# Minibinder mutations against an acyl carrier protein

The target is acyl carrier protein from Gammaproteobacteria.

Target sequence: MQSEMKQQVKNIITDCMAIQDLRVDDDMYLVDQLYLDSLDLIEIVLNLNEKFDIEIDGDEVAGFKTVSDIFQEVERLIAANCSVITEE

Starting binder: SPRARELLARIRRAASSSKNPRARSLIDFLLRSAVAGMPPGEDPDDYLERKIEPHPEVVERLLALQ

Predicted complex (target, then binder):
């Protein structure tokens, strides 16, 4: 179940990286190992929010250290959307 | 560049006046985090302009959220 979501997230991260042939593993550091800067992280978040219909905000982005941190937040927000069922 | 300077001015105005909380939150992150590595004595606006210049489309997407 999580493998499709993780792959979609990894594709989005890879698309925003300057070095496209780096592997994006769960435990890799976004800044120190994947070389993503603040604008890269914002682009990733904008793409994730659009792809999954979620709202990662700036406080959450500030806490992202590893790829796994992104997976956990995306999964959390998708689950939160499923529990917020409104008729309007 | 004039485009990056214009975008910076717009992003700073959006930080205080945007009605979209998601956009404001991300803009606040950008403004705080992008200067974290700035050398002492450099003007923050000049530094941010240089950071925006290679990727102005990301800033335009942020502005479109508001």
């Amino acid at each position: 179940m999580q493998s499709e979501m993780k792959q979609q997230v990894k594709n989005i991260i890879t698309d925003c990286m300057a070095i496209q042939d780096l592997r994006v593993d769960d435990d890799m550091y976004l800044v120190d190992q994947l070389y993503l800067d603040s604008l890269d992280l914002i682009e990733i978040v904008l793409n994730l929010n659009e792809k999954f219909d979620i709202e990662i905000d700036g406080d959450e982005v500030a806490g992202f250290k590893t790829v796994s941190d992104i997976f956990q937040e995306v999964e959390r927000l998708i689950a939160a959307n499923c529990s917020v069922i409104t008729e309007e | 560049s004039p485009r990056a300077r214009e975008l910076l001015a717009r992003i700073r105005r959006a930080a205080s006046s945007s009605k979209n909380p998601r956009a404001r939150s991300l803009i606040d992150f950008l403004l705080r985090s992008a200067v974290a590595g700035m050398p002492p004595g450099e003007d923050p606006d000049d530094y941010l302009e240089r950071k925006i210049e290679p990727h102005p489309e990301v800033v335009e997407r942020l502005l479109a959220l508001q």

Nothing here was measured: every structure and every effect on binding comes from a predictive model.

## Helices 2 and 4 and the loop before helix 4

The first mutant combines p.Phe29Asn and p.Arg61Ser, and is predicted to perform far worse than the starting design. The model cannot place it reliably. Binder Phe29, on helix 2, had rested against target Ser38, Ile42, Val61 and Ala62. Binder Arg61, on helix 4, had lain along target Leu46, hydrogen-bonding to Asn47 and forming a salt bridge with Glu50. Shorter polar side chains plausibly fill neither role, though the two losses cannot be separated.

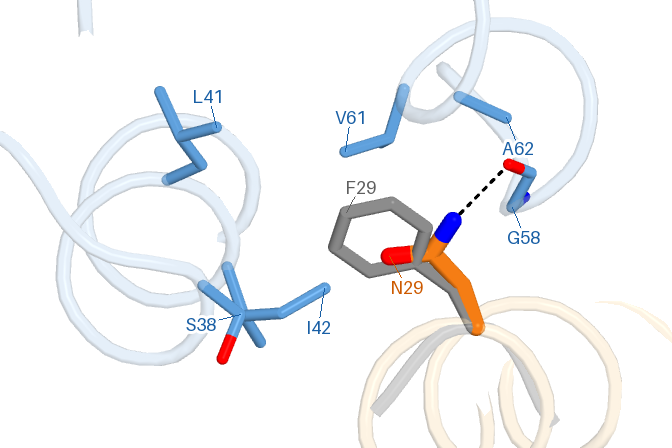
Binder p.Phe29Asn near target Ile42, Val61 and Ala62, with the old side chain gray, the new one orange and target residues blue. The close-ups each come from a single predicted structure, whose polar contacts are dashed; the text goes by what most predictions agree on, which may be fewer bonds.

The p.Leu65Met change is predicted to be neutral for binding, so the starting design remains the incumbent. Either side chain at this helix 4 position only grazes target Leu46.

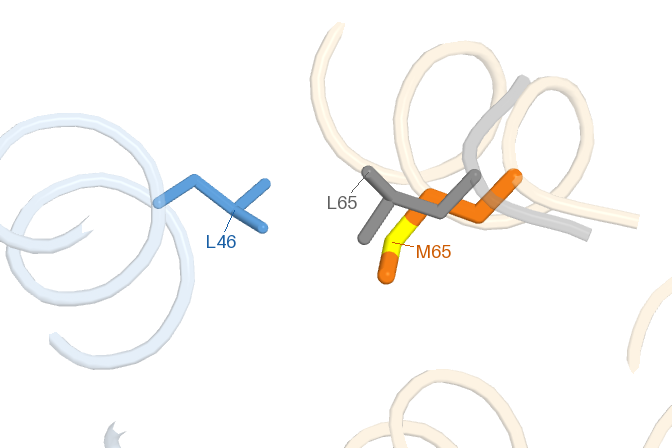
Binder p.Leu65Met beside target Leu46.

From what the model says, p.His55Lys likely enhances binding. The binder's loop histidine had no stable partner. Lysine forms salt bridges with target Asp40 and Glu43, hydrogen-bonds to the Cys16 backbone and lies against Leu39 and Glu43. A long, reliably positive side chain appears to suit this acidic patch, even though binder Lys51 loses its salt bridge to target Asp37. This mutant becomes the incumbent.

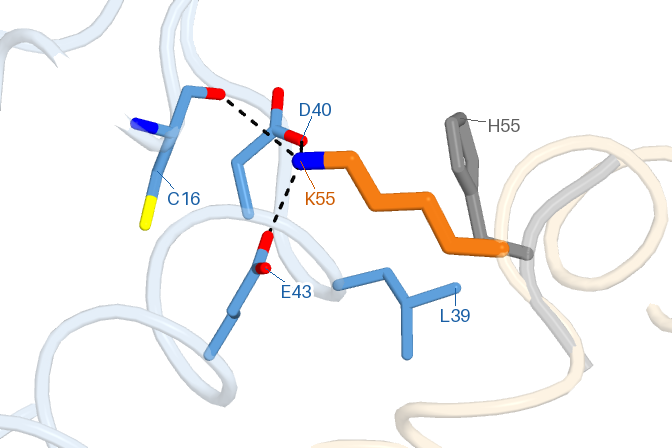
Binder p.His55Lys with target Cys16, Leu39, Asp40 and Glu43.

## Around target Ser38, Leu39 and Ile42

The variant with p.Ala34His and p.Ile52Gln is predicted to perform far worse than the incumbent, and has no dependable bound structure. Binder Ala34, on helix 2, had brushed target Ser38, while binder Ile52, on helix 3, had rested on target Leu39. Histidine may crowd the first site, or glutamine may be too polar for the second.

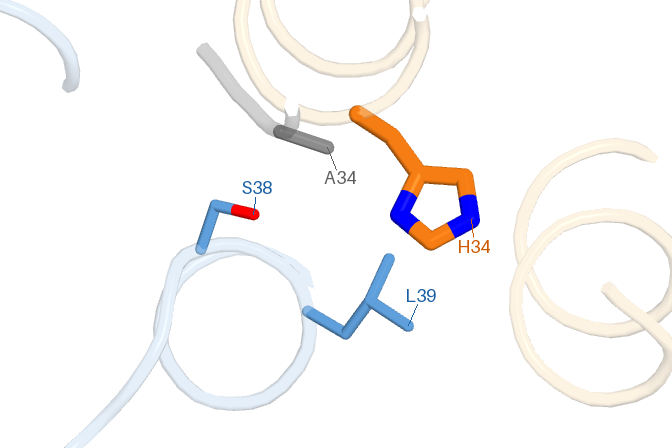
Binder p.Ala34His near target Ser38 and Leu39.

Together, p.Leu30Ile and p.Val58Ile hurt predicted binding. On helix 2, binder Ile30 keeps target Leu39 and adds Ile42; on helix 4, binder Ile58 keeps target Leu39 and Glu43 but loses Ile42. Binder Lys55 also loses its hydrogen bond to target Cys16 and its close packing with Glu43, so these conservative swaps may unsettle the neighboring loop.

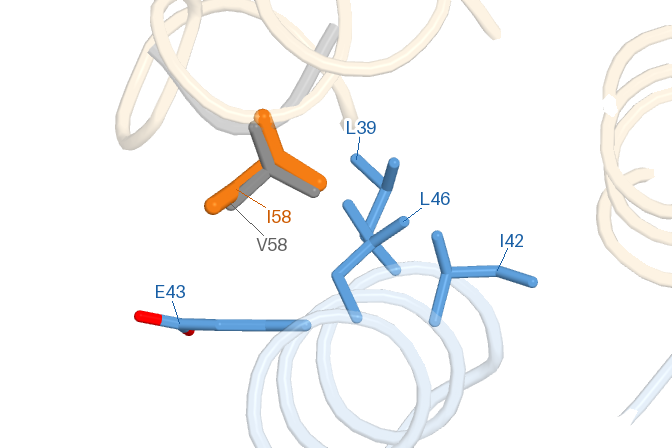
Binder p.Val58Ile with target Leu39, Ile42, Glu43 and Leu46.

According to the model, p.Leu62Phe likely diminishes binding sharply, and the complex becomes uncertain. Binder Leu62, on helix 4, had only light contact with target Ile42 and Leu46. That need not mean there is spare room: a rigid ring may clash with the target or disturb the binder's own helices.

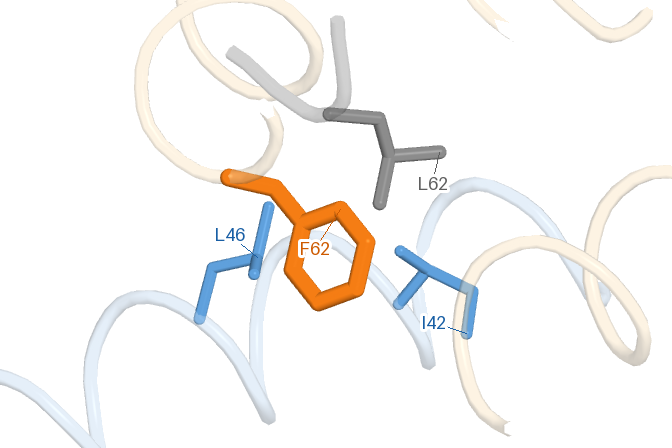
Binder p.Leu62Phe near target Ile42 and Leu46.

The mutant carrying p.Gly37Glu and p.Lys51Arg is predicted to outperform the incumbent. On helix 3, binder Lys51 had merely skimmed target Leu39; arginine settles against it and forms salt bridges with Asp37 and Asp40. On helix 2, binder Gly37 had no lasting contact; glutamate hydrogen-bonds to the side chain and backbone of target Ser38, while binder Ser33 gives up its own bond there. The new bonds seem to outweigh Glu37's proximity to the like-charged target Asp37. Neither mutation can claim the gain alone, and both are carried forward.

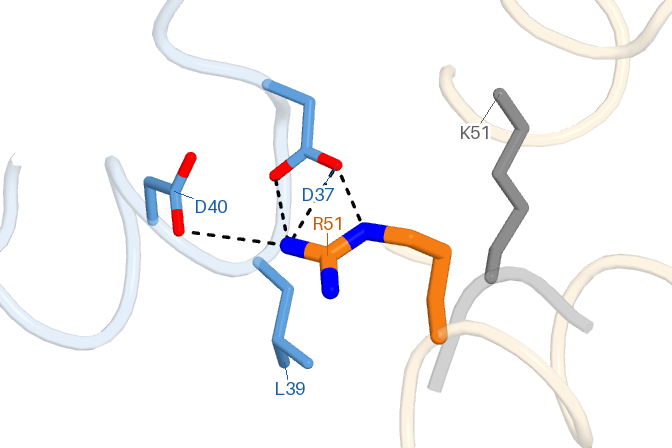
Binder p.Lys51Arg with target Asp37, Leu39 and Asp40.

## The face of helix 2 and its neighbors

Combining p.Phe29Leu and p.Glu37Tyr greatly hurts predicted binding. Binder Leu29 retains target Ile42, Val61 and Ala62 but misses Ser38 and Leu41, which the ring had reached. Binder Tyr37 trades the hydrogen bonds to target Ser38 for contact with Val31, and binder Arg51 loses its salt bridge to target Asp40. Both the smaller hydrophobic footprint and the lost polar bonds may matter.

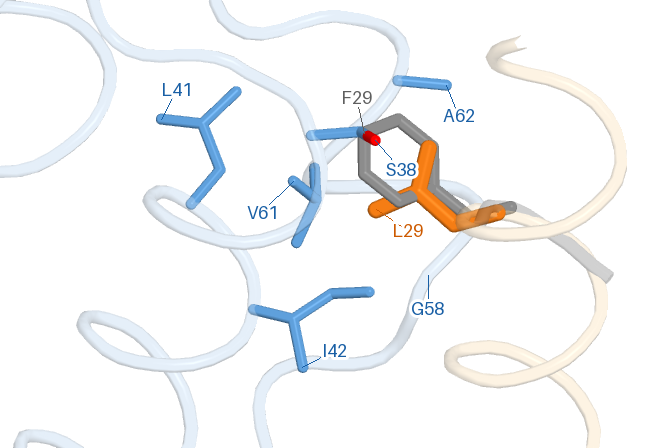
Binder p.Phe29Leu with target Ser38, Leu41, Ile42, Val61 and Ala62.

The model suggests that p.Leu26Tyr with p.Leu30Phe likely diminishes binding. Binder Leu26 had touched only target Asp57. Tyrosine also spreads over Val45, Leu46, Gly58 and Val61, hydrogen-bonding to Asn49 and the Ile56 backbone. Binder Phe30 keeps target Leu39 and Ile42 but loses Ser38, and the salt bridge from binder Arg51 to target Asp40 disappears. A broader footprint here may come at the expense of the fit elsewhere.

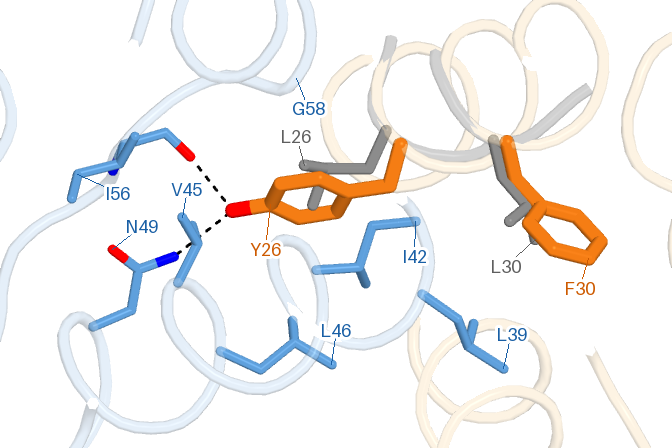
Binder p.Leu26Tyr and p.Leu30Phe with target Leu39, Ile42, Val45, Asn49 and Ile56.

The variant with p.Phe29Thr and p.Glu37Phe is predicted to fall far below the incumbent, with no trustworthy placement on the target. Threonine is probably too small to cover the patch around target Leu41, Ile42 and Val61, and a phenylalanine side chain cannot reproduce binder Glu37's hydrogen bonds to target Ser38.

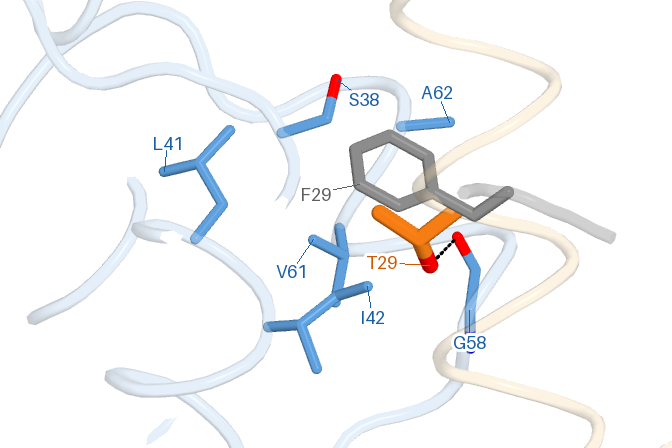
Binder p.Phe29Thr near target Leu41, Ile42, Val61 and Ala62.

On its own, p.Leu26Tyr is neutral for predicted binding and is not kept. Tyrosine exchanges leucine's contact with target Asp57 for Ile42, Val45, Leu46, Ile56 and Gly58, again bonding to Asn49 and the Ile56 backbone. Binder Leu62 loses target Ile42, which may offset the gain. The comparison suggests that the earlier decline came from adding Phe30 alongside Tyr26.

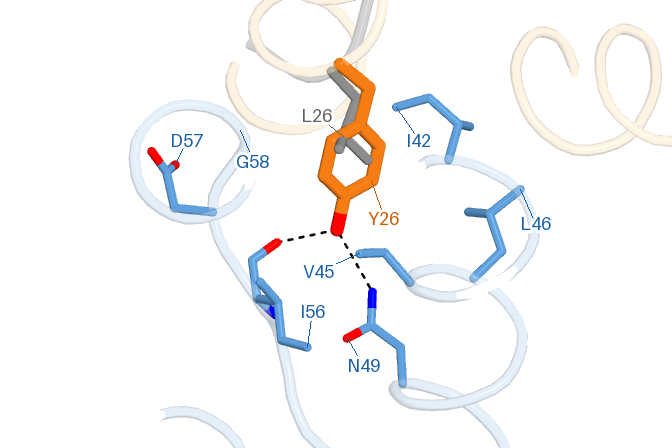
Binder p.Leu26Tyr with target Ile42, Val45, Leu46, Asn49 and Ile56.

From what the model says, p.Leu30Met with p.Glu37Gln likely weakens binding. Binder Met30 keeps target Leu39 but loses Ser38 and Ile42. Binder Gln37 removes the like-charge pairing with target Asp37 and holds the Ser38 backbone, yet drops the bond to the serine side chain. Any relief from repulsion apparently fails to cover these losses.

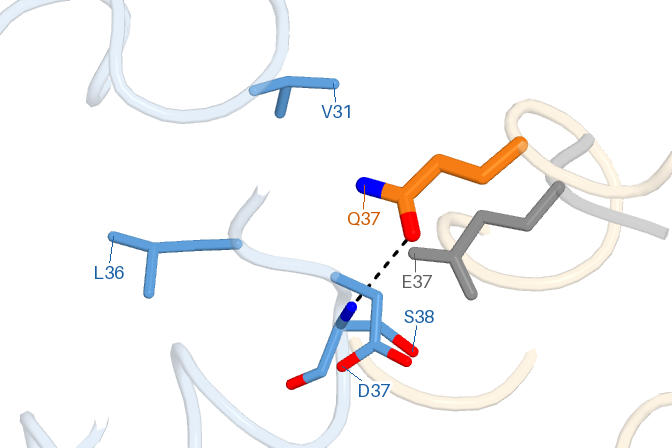
Binder p.Glu37Gln with target Asp37 and Ser38.

The mutant combining p.Leu30Phe and p.Arg61Met is predicted to perform worse than the incumbent. Binder Phe30 touches only target Leu39, giving up Ser38 and Ile42. Binder Met61 still lies along target Leu46, but without arginine's charged tip it loses the bonds to Asn47 and Glu50, a plausible source of the decline.

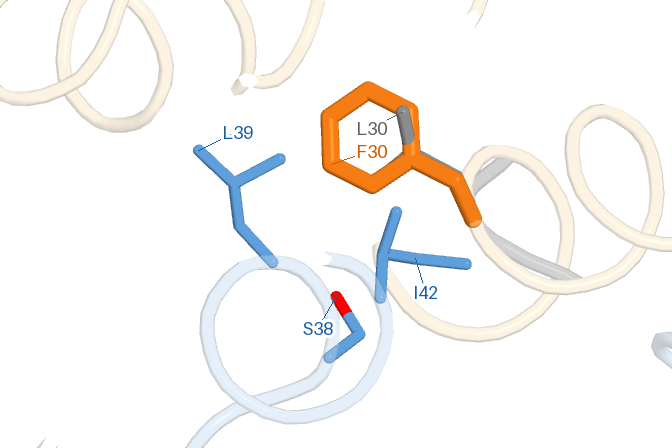
Binder p.Leu30Phe with target Ser38, Leu39 and Ile42.

The pair p.Arg22Phe and p.Leu26Met is predicted to be neutral for binding, and the incumbent stays. Binder Phe22 rests against target Glu55 and Asp57 but lacks arginine's salt bridge to Glu55. Binder Met26 extends beyond target Asp57 to Ile42, Val45, Leu46 and Gly58, while binder Leu30 loses target Ser38 and Leu39. The gains and losses may simply cancel.

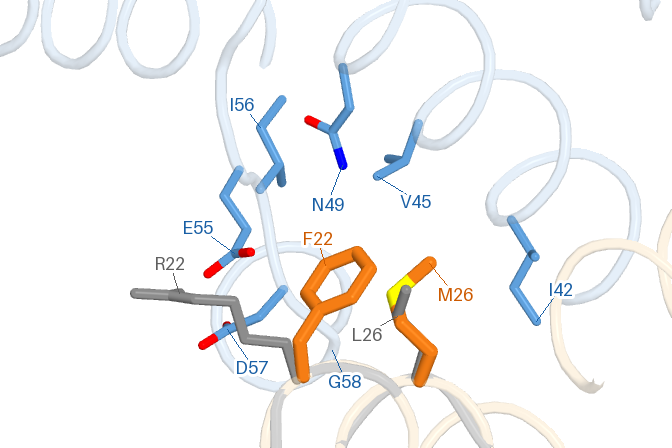
Binder p.Leu26Met and p.Arg22Phe with target Ile42, Val45, Glu55 and Asp57.

According to the model, p.Leu30Phe with p.Ser33Gly likely enhances binding. Binder Phe30 again narrows its contacts to target Leu39, and Gly33, like the serine before it, only grazes target Ser38. Binder Leu26 gains target Ile42. These contacts do little to explain the result; removing the serine side chain may let helix 2 accommodate the ring one turn away. Both mutations enter the incumbent.

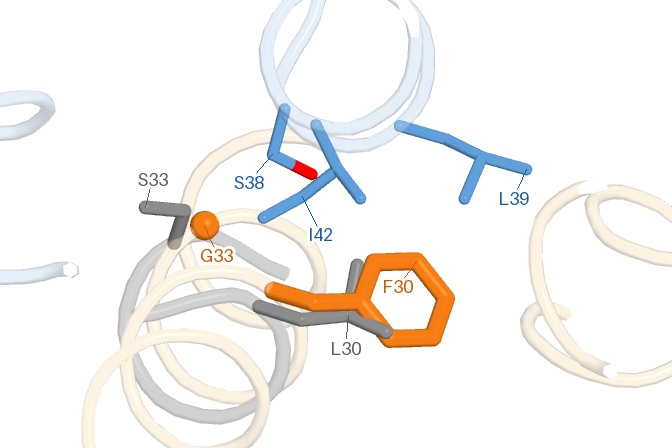
Binder p.Leu30Phe and p.Ser33Gly with target Ser38, Leu39 and Ile42.

## The stretch from target Ile42 to Ala62

The variant with p.Lys19Pro and p.Leu26Tyr is predicted to perform worse than the incumbent. Binder loop position 19 has no stable target contact in either form. Binder Tyr26 reaches target Val45, Leu46 and Gly58 and bonds to Asn49 and the Ile56 backbone, but cedes Ile42 to binder Phe30. Proline may strain the loop, or the rings at 26 and 30 may again be poorly compatible.

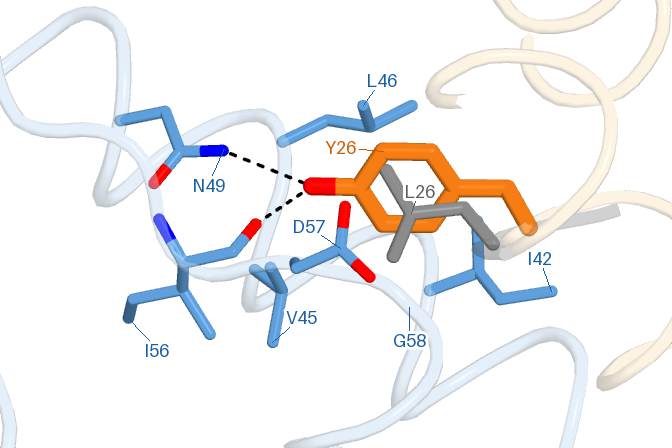
Binder p.Leu26Tyr with target Val45, Leu46, Asn49, Ile56 and Asp57.

Pairing p.Leu26Tyr with p.Val59Ala hurts predicted binding severely. Binder Tyr26 makes the same hydrogen bonds and this time keeps target Ile42. On helix 4, alanine loses binder Val59's light touch on target Leu39; binder Arg51 also slips off Leu39, and binder Leu62 off target Ile42. Valine may support the surrounding structure, although Tyr26 beside Phe30 could share the blame.

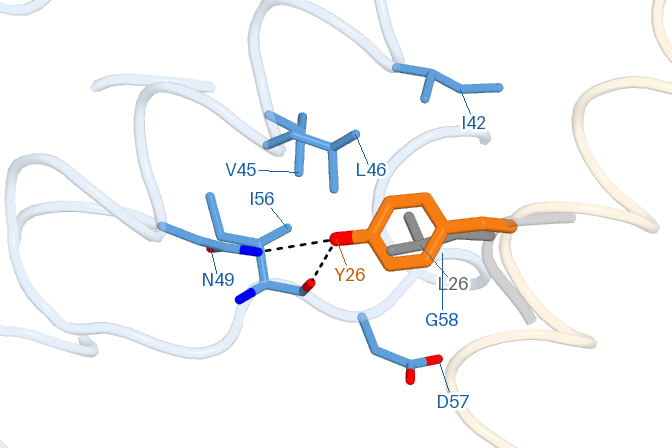
Binder p.Leu26Tyr with target Ile42, Val45, Asn49, Ile56 and Gly58.

The model indicates that p.Phe29His with p.Leu62Met likely diminishes binding. Binder Met62 preserves leucine's contact with target Ile42. Binder His29 keeps target Ile42, Val61 and Ala62 but, like Leu29 earlier, misses Ser38 and Leu41. The smaller, more polar ring is the likelier cause, though it is not tested alone.

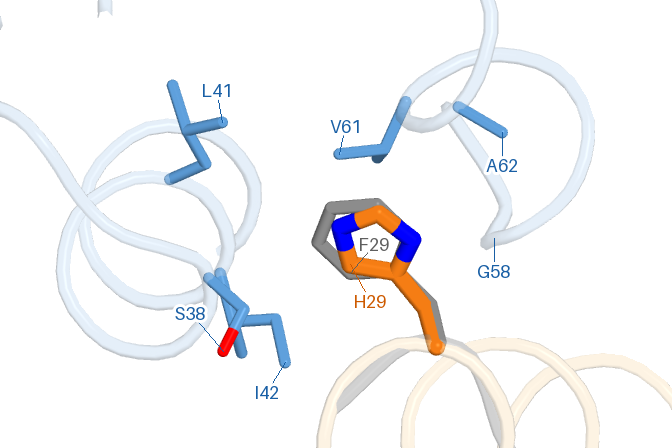
Binder p.Phe29His with target Ser38, Leu41, Ile42, Val61 and Ala62.

The p.Leu26Ile variant is predicted to perform worse than the incumbent. Isoleucine touches target Ile42 and Asp57 just as leucine does, and binder Phe30 gains target Ile42, so the contacts offer no clear explanation. Branching close to the backbone may sit less comfortably in helix 2.

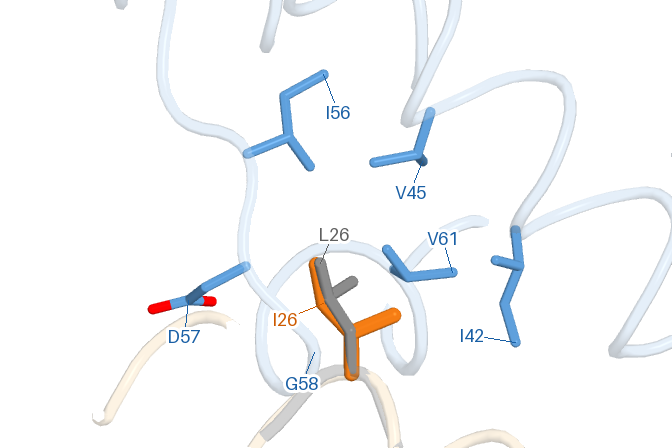
Binder p.Leu26Ile with target Ile42, Val45 and Asp57.

## The interface as a whole

The best design carries p.Leu30Phe, p.Ser33Gly, p.Gly37Glu, p.Lys51Arg and p.His55Lys. It is predicted to bind far better than the start, with a confidently modelled interface.

Final binder: SPRARELLARIRRAASSSKNPRARSLIDFFLRGAVAEMPPGEDPDDYLERRIEPKPEVVERLLALQ

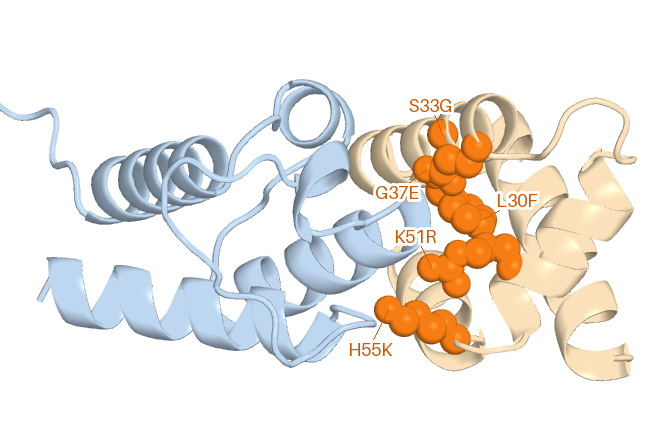
The final complex, with the target pale blue, the binder pale orange and side chains that differ from the start as orange spheres.

The predictions favor a hydrophobic center flanked by positive charges. Binder Phe29 covers target Leu41, Ile42, Val61 and Ala62; every mutant replacing it fares worse, though each carries a second mutation. Binder Leu26 and Leu62 meet target Ile42, Val58 and Phe30 meet Leu39, and Leu65 meets Leu46. Phe30 is favored only in company with Gly33.

Around this center, the model favors long basic side chains: binder Lys55 for target Asp40 and Glu43, Arg51 for Asp37 and Asp40, and Arg61 for Glu50 and Asn47. Lys55 has the clearest support, as the only gain from a single mutation. Binder Arg22 pairs with target Glu55, but can be replaced without predicted loss when Met26 accompanies Phe22. Binder Glu37 supplies hydrogen-bond acceptors for target Ser38, and Ser25 bonds to the target Gly58 backbone.

The predictions argue against phenylalanine at binder position 62, isoleucine at 26, and Tyr26 together with Phe30. Paired mutations also counsel caution about smaller side chains at 29 or 59, aromatic rings at 37, bulk at 34, polarity at 52 and loss of charge at 61. Extra contacts at position 26 bring no predicted gain in any mutant tried, so preserving the existing fit appears to matter more than covering more surface.